The target is the ChlI/MoxR AAA lid domain-containing protein from a Planctomycetaceae bacterium.

Target sequence: MVKDILVEPQLLEYIAKIIVNTRENQFLYLGASPRASLALLTASKAFAAIRGRDFVTPEDIKEASYAVLRHRVMVSPEREMEGLTADEIIKQILETIEIPR

Starting minibinder sequence: DKEKYYDEFAEAIRNKDLEKAKEVIANALKELIEEIKKLPGGKEQAAKVAEIVKNGEKLYHNAPDDEKVERLFAAFAFYEFAYRLFLQ

In silico complex, binder last:
């Protein structure tokens, strides 16, 4: 039986900030839909579960961000021609966002 | 072959073919579980993966249609994560 996985409200805010930042990032032609927050939340819980925890951590969210968002964003053509990847942009977004207290 | 499933999933999503995307994910996860079983202590770990997969399938089946695609993205993300965790 799968345990209920706890997600603190501050981490829900963190997820929302990540999604908003993909929509405002100058290197992305197309950011992630607001509905992608459900995908990110769901993946984060699964990552916690397989690691034996009944709560999500910021690291679960960061790792889920790569796996989910690389399929949901489009790098601008100019930056893509320069070799910039979705993963690199996701990394920059994660480094910029302060983890909610 | 993780690259094969990645390409098939991406194509299915581009085509908005949720049934194909679900099939790709199911095949990828089935193969992953069998490969985990081959590892030392792998039967217990494969059982945990299988339980998470079964729960995800239940949530997908019961989800509103406008949420089903997000469940598929989460499932494939889990496949990629679990592959890296156990088999990379």
């Amino acid at each position: 039986m799968v345990k209920d996985i706890l997600v603190e409200p501050q981490l829900l805010e963190y997820i929302a900030k990540i999604i908003v930042n993909t929509r405002e990032n100058q290197f992305l032609y197309l950011g992630a839909s607001p509905r992608a927050s459900l995908a990110l939340l769901t993946a984060s819980k699964a990552f916690a579960a397989i690691r034996g925890r009944d709560f999500v951590t910021p690291e679960d969210i960061k790792e889920a961000s790569y796996a989910v968002l690389r399929h949901r964003v489009m790098v601008s053509p100019e930056r893509e021609m320069e070799g910039l990847t979705a993963d690199e942009i996701i990394k920059q977004i994660l480094e910029t966002i302060e983890i909610p207290r | 072959d993780k690259e094969k499933y990645y390409d098939e999933f991406a194509e299915a999503i581009r085509n908005k073919d949720l049934e194909k995307a679900k099939e790709v994910i199911a095949n990828a996860l089935k193969e992953l579980i069998e490969e985990i079983k081959k590892l030392p202590g792998g039967k217990e770990q494969a059982a945990k993966v299988a339980e998470i997969v079964k729960n995800g399938e239940k949530l997908y089946h019961n989800a509103p249609d406008d949420e089903k695609v997000e469940r598929l993205f989460a499932a494939f993300a889990f496949y990629e994560f679990a592959y890296r965790l156990f088999l990379q």

All structures and binding outcomes described here are computer predictions, not measurements.

Problem: The binder's E67, in a loop, rests against target L38. Its E70, in helix 4, touches target R35, L38 and A39 and forms a salt bridge with R72. What does E67K+E70V do?

Solution: The pair is predicted to weaken binding severely, and the starting design remains the parent, the design on which the next mutant is built. No reliable bound structure emerges. Removing acids and adding a lysine near the target's arginines probably spoils the charge match, though this mutant cannot separate the two replacements.

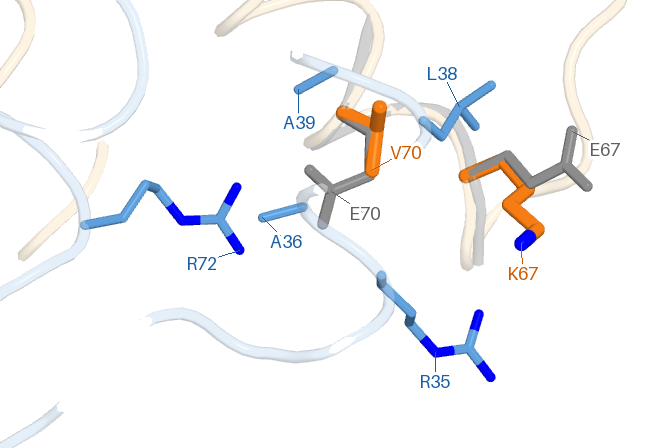
E67K+E70V is overlaid on the parent's pose near target R35, L38 and R72, with old side chains gray, new ones orange and target residues blue. Each close-up shows one of several predicted models, with close polar atoms joined by dashes; the text follows the consensus of the predictions, so the two can differ.

Problem: In binder helix 4, the small side chain of A77 meets target A67. How does A77G fare?

Solution: It is strongly disfavored by the calculation, which cannot place the mutant with confidence. Glycine removes a methyl group and makes the backbone more flexible, so it may destabilize the helix that supplies most of the binding surface.

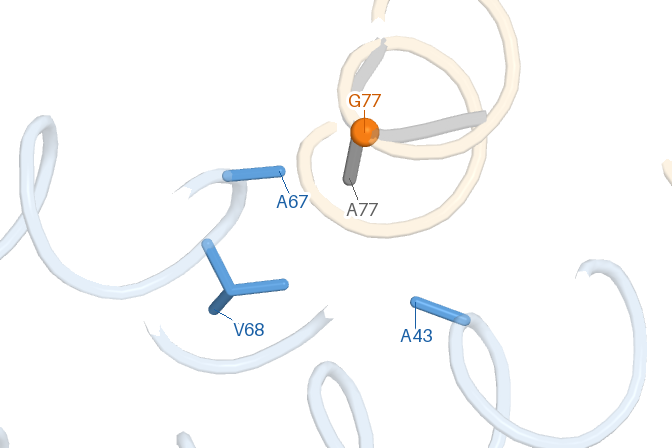
A77G is shown on the parent's pose with target A43, A67 and V68.

Problem: Binder E51, in helix 3, lies against target M1, while binder E80, in helix 4, makes a salt bridge with target R70. What follows from E51Q+E80F?

Solution: This mutant is predicted to impair binding greatly and is set aside. Its contacts are uncertain. Phenylalanine cannot supply the negative charge that pairs with R70, which is a plausible cause, but E51Q also removes a charge and may contribute.

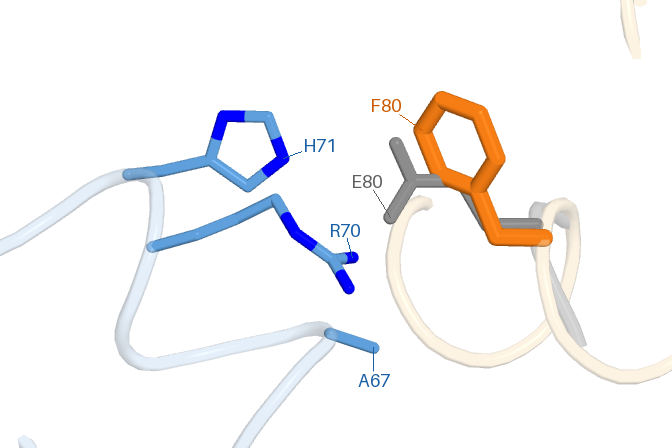
E80F is superimposed on the parent's pose beside target A67, R70 and H71.

Problem: The binder's loop residue E67 touches target L38. What happens with E67K alone?

Solution: A steep loss of binding is predicted, with no dependable pose, even though binder E70 is intact. Contact with a leucine does not by itself explain this. One possibility is that lysine is repelled by the positive surface around target R35, which forms a salt bridge with the neighboring binder residue D66.

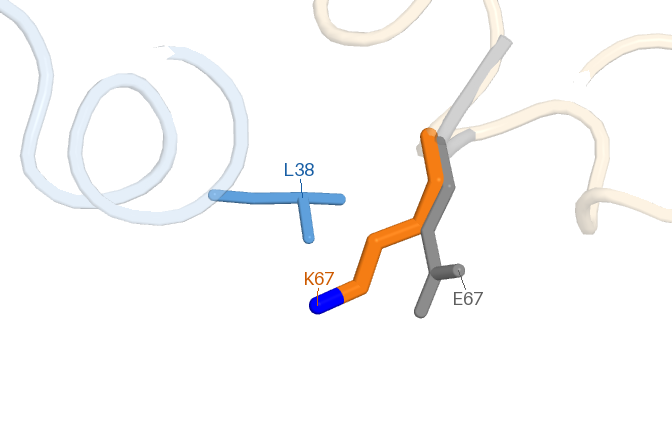
E67K appears on the parent's pose next to target L38.

Problem: Binder I52, in helix 3, sits against target A49 and I50, and binder E70 pairs with target R72 while touching R35, L38 and A39. What is the effect of I52L+E70D?

Solution: Together they are predicted to diminish binding sharply, leaving the binder's position unresolved. Both replacements preserve chemical class, so geometry is the likely issue. Aspartate may be too short to reach R72, or leucine's different branching may fit poorly.

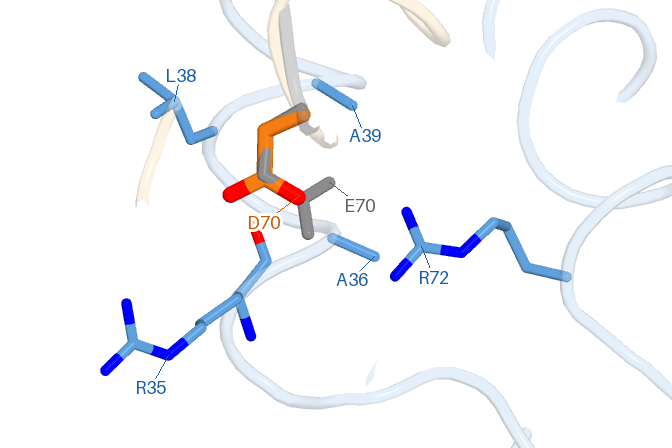
E70D is laid over the parent's pose among target R35, L38, A39 and R72.

Problem: Binder E70 combines packing against target R35, L38 and A39 with its salt bridge to R72. How does E70M compare?

Solution: The calculation heavily disfavors it and finds no trustworthy bound arrangement. Methionine is long and flexible enough to offer similar packing, but it is uncharged. This single replacement therefore suggests that the carboxylate is central to what glutamate provides here.

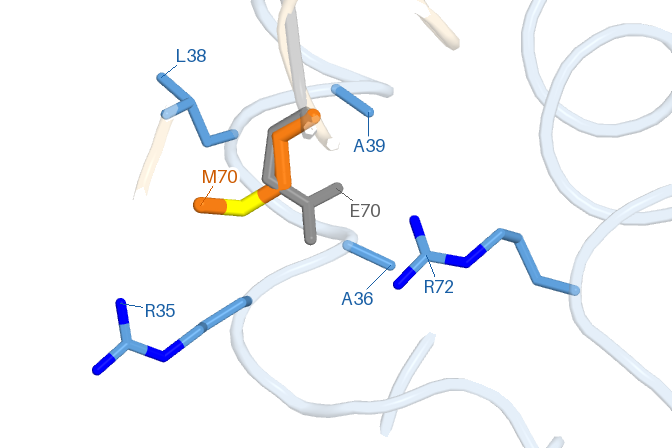
E70M is placed on the parent's pose with target R35, L38, A39 and R72.

Problem: Binder I52 makes nonpolar contact with target A49 and I50. What comes of I52W?

Solution: It is predicted to weaken binding greatly, so isoleucine stays. The tryptophan lies against target M1 and A46 instead of the former partners. Its broad ring probably cannot fit where isoleucine does, and the new contacts apparently fail to make up for those lost.

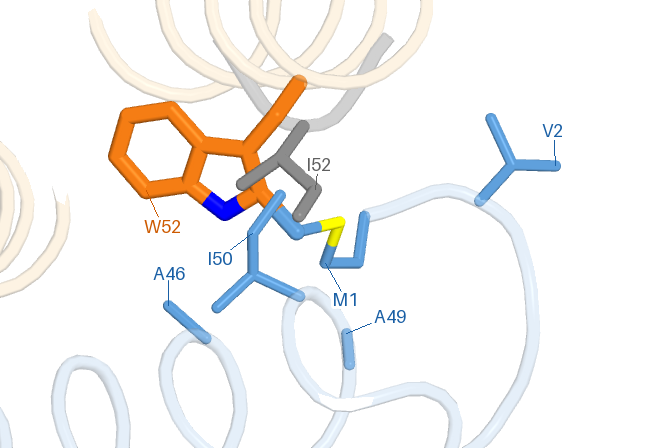
I52W is shown with target M1, V2, A46, A49 and I50.

Problem: Along binder helix 4, E70 forms a salt bridge with target R72, and E80 does the same with target R70. What does E70A+E80S bring?

Solution: The mutant is predicted to impair binding severely, and no clear complex is obtained. Neither short, neutral side chain can pair with arginine, so the helix likely loses electrostatic anchoring at both sites. How much each replacement costs is unknown.

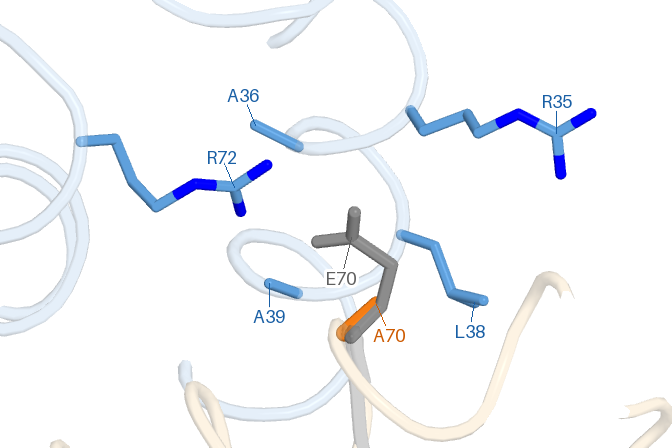
E70A is overlaid on the parent's pose near target R35, A39 and R72.

Problem: Binder F73 lies against target H71 and R72, a helical turn from binder E70 and its salt bridge to that same arginine. How does E70F+F73Q turn out?

Solution: It is strongly disfavored by the calculation, and its modelled contacts are too uncertain to interpret. The pair puts a nonpolar ring where a charge was and a polar amide where a ring was. Given E70M, losing the glutamate may be enough, so little can be concluded about glutamine.

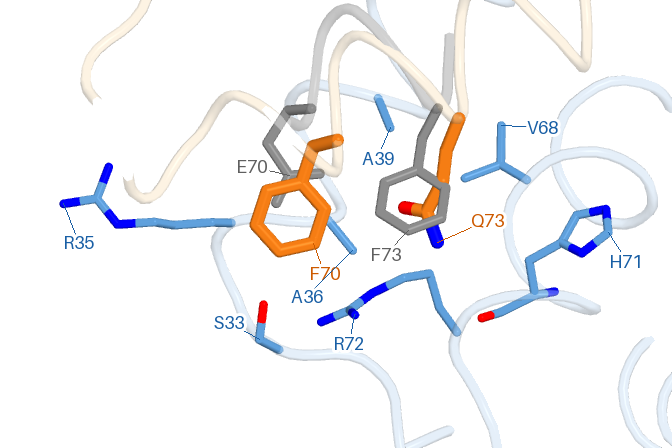
E70F+F73Q is drawn with target R35, A39, V68, H71 and R72.

Problem: Near the end of binder helix 4, L85 touches target I50. What is the result of L85W?

Solution: This replacement is predicted to diminish binding, though less drastically than the preceding mutants, and is not kept. Tryptophan contacts target R51 in place of I50, and binder I52 loses its contact with target A49. The larger ring may disturb how the binder's nonpolar side chains gather around I50.

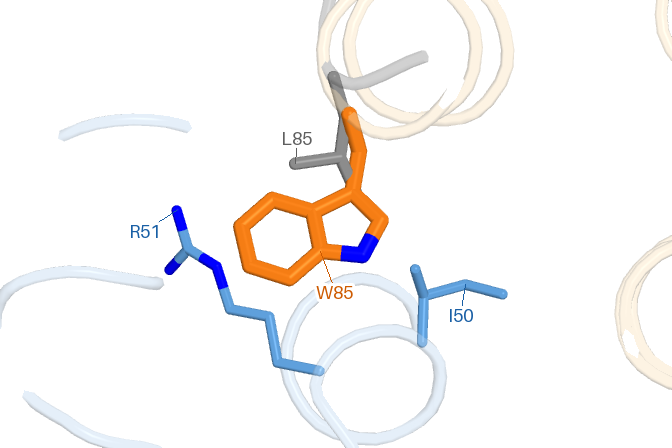
L85W is shown beside target I50 and R51.

Problem: From binder helix 1, F9 reaches target H71. What does F9R do?

Solution: Arginine here is predicted to weaken binding by a wide margin, with no well-defined pose. Target H71 is flanked by R70 and R72, so the replacement probably both removes useful aromatic packing and brings a positive charge toward an already positive patch.

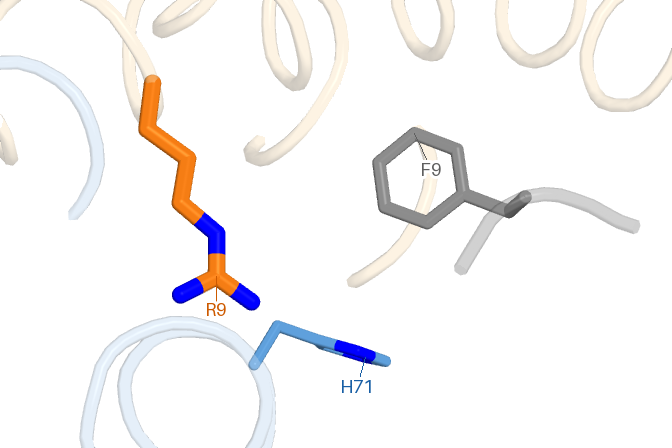
F9R is superimposed on the parent's pose next to target H71.

Problem: Binder V49, in helix 3, touches target I50, and binder F78, in helix 4, covers target A46 and I50. How does V49L+F78W fare?

Solution: Predicted binding falls steeply, and the starting design is still the parent. The mutant cannot be positioned reliably. Both side chains remain hydrophobic but grow, which suggests crowding around target I50, although either replacement could be responsible.

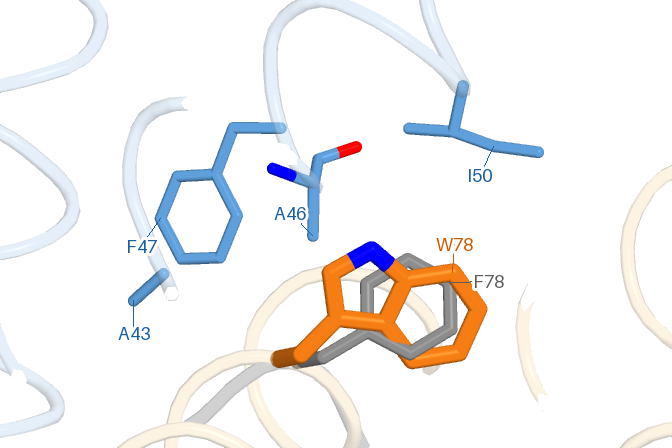
F78W appears on the parent's pose with target A43, A46, F47 and I50.

Problem: Binder Y6, in helix 1, rests on target R70 and H71, while binder N55, in helix 3, only grazes target V2. What follows from Y6V+N55A?

Solution: The pair is predicted to improve binding, and this mutant becomes the parent. V6 just brushes target H71, A55 remains in marginal contact with target V2, and binder I52 now packs against V2 as well. Smaller side chains may let the binder settle more snugly, and alanine suits a helix better than asparagine does. Neither replacement can be credited separately.

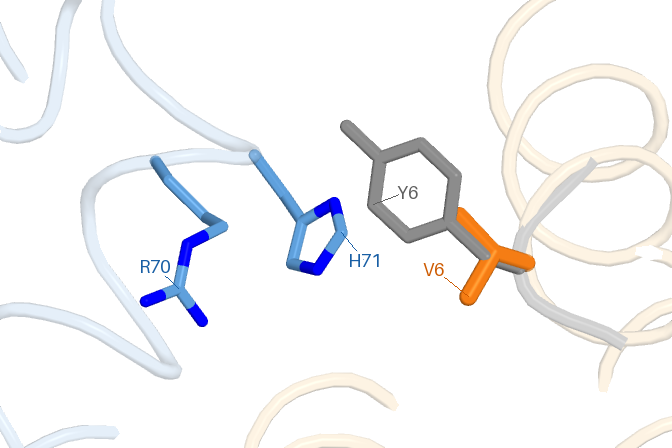
Y6V is shown with target R70 and H71.

Problem: In helix 4 of the new parent, A74 nestles against target A39, T42 and A43, and F78 meets target A46, F47 and I50. What is the effect of A74V+F78H?

Solution: The calculation strongly disfavors the combination and gives no credible pose, so it is dropped. Valine may be too bulky where the helices approach closely, while histidine offers a smaller, more polar ring to a hydrophobic patch. Either or both could account for the loss.

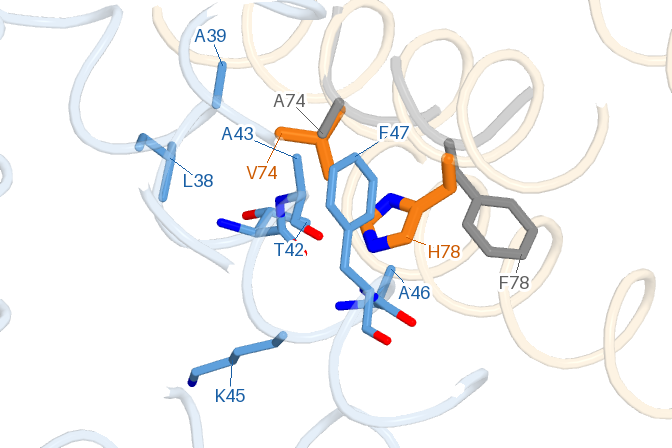
A74V+F78H is laid over the parent's pose near target A39, T42, A43, A46 and F47.

Problem: In this parent, binder E80 has a salt bridge with target R70 and a hydrogen bond to target H71. What happens with E80Q?

Solution: It is predicted to impair binding greatly, with the bound arrangement left in doubt, and glutamate is retained. Glutamine has nearly the same shape and can still form hydrogen bonds, but it is neutral. The negative charge facing R70 therefore seems to be the important feature.

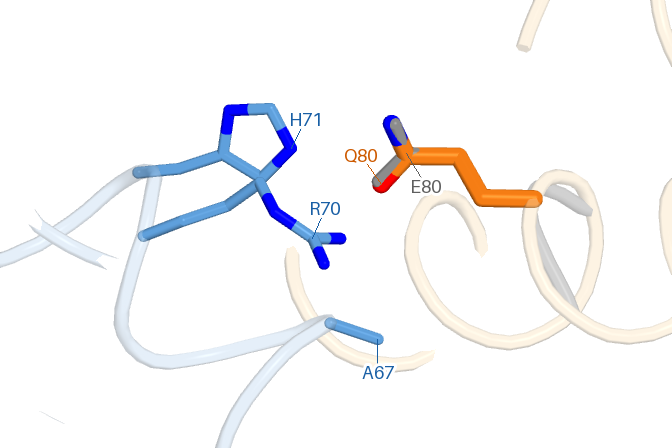
E80Q is placed on the parent's pose beside target A67, R70 and H71.

Problem: The ring of binder F73, in helix 4, contacts target H71 and R72. How does F73L compare?

Solution: Leucine is predicted to strengthen binding and joins Y6V+N55A in the parent. It keeps both former partners and also reaches target V68. Elsewhere, binder F81 gains contact with target E63, while binder A77 loses its contact with target A67 and binder E80 its hydrogen bond to target H71. A compact, branched hydrophobic side chain probably fits this spot better than a flat ring and lets the helix adjust.

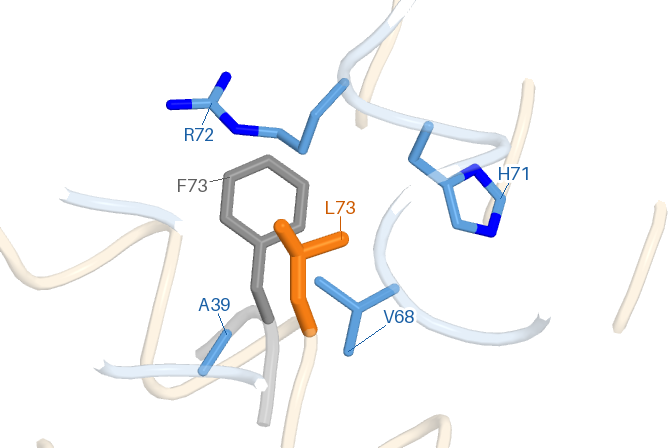
F73L is drawn among target A39, V68, H71 and R72.

Problem: Binder K58, in helix 3, lies near the like-charged target K3. Binder F81, in helix 4, touches target F47, I50, R51 and E63. What comes of K58P+F81T?

Solution: The mutant is predicted to diminish binding severely, yields no convincing complex and is discarded. Proline removes a possible charge repulsion but tends to break helices, and threonine cannot cover the surface that phenylalanine does. Both are plausible causes, and their effects cannot be told apart.

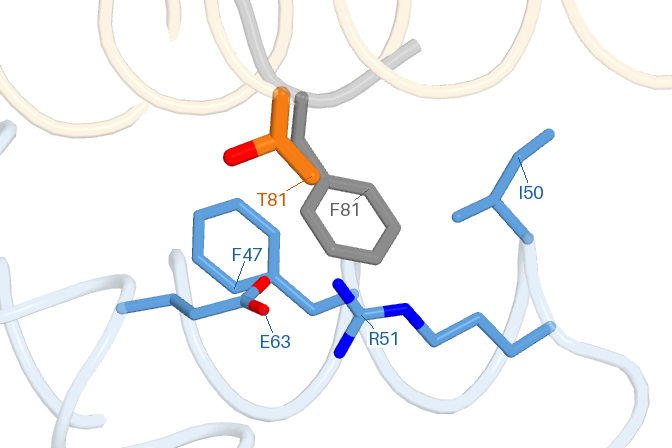
F81T is overlaid on the parent's pose with target F47, I50, R51 and E63.

The best design overall carries Y6V+N55A+F73L, a combination predicted to boost binding greatly over the starting design.

Final sequence: DKEKYVDEFAEAIRNKDLEKAKEVIANALKELIEEIKKLPGGKEQAAKVAEIVKAGEKLYHNAPDDEKVERLLAAFAFYEFAYRLFLQ

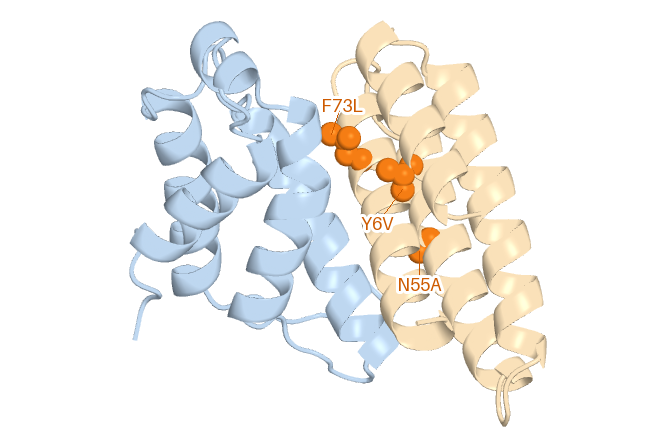
The whole final complex shows the target in pale blue and the binder in pale orange, with side chains that differ from the start as orange spheres.

Against this target, the predictions favor a binder whose helix 4 carries most of the interface, with acidic side chains facing the target's arginines. Binder E70 pairs with target R72, E80 with target R70, and the loop residue D66 with target R35. Single replacements support keeping glutamate at binder positions 67, 70 and 80. The final model also has binder R71 hydrogen bonding to target T42 and binder R84 pairing with target E63, though these, like D66, are untested.

The nonpolar contacts appear to depend on fit more than bulk. Binder V49, I52, F78, F81, L85 and F86 surround target I50, A74 sits close against a target helix, and F9 covers target H71. The calculation prefers leucine to phenylalanine at binder position 73, alanine to glycine at 77, and the smaller V6 and A55 as a pair. It argues against neutralizing E70 or E80, adding positive charge at 9 or 67, and placing tryptophan at 52 or 85. Larger residues at 49, 74 and 78, polar ones at 73, 78 and 81, and proline at 58 also call for caution, although each is seen only alongside another replacement.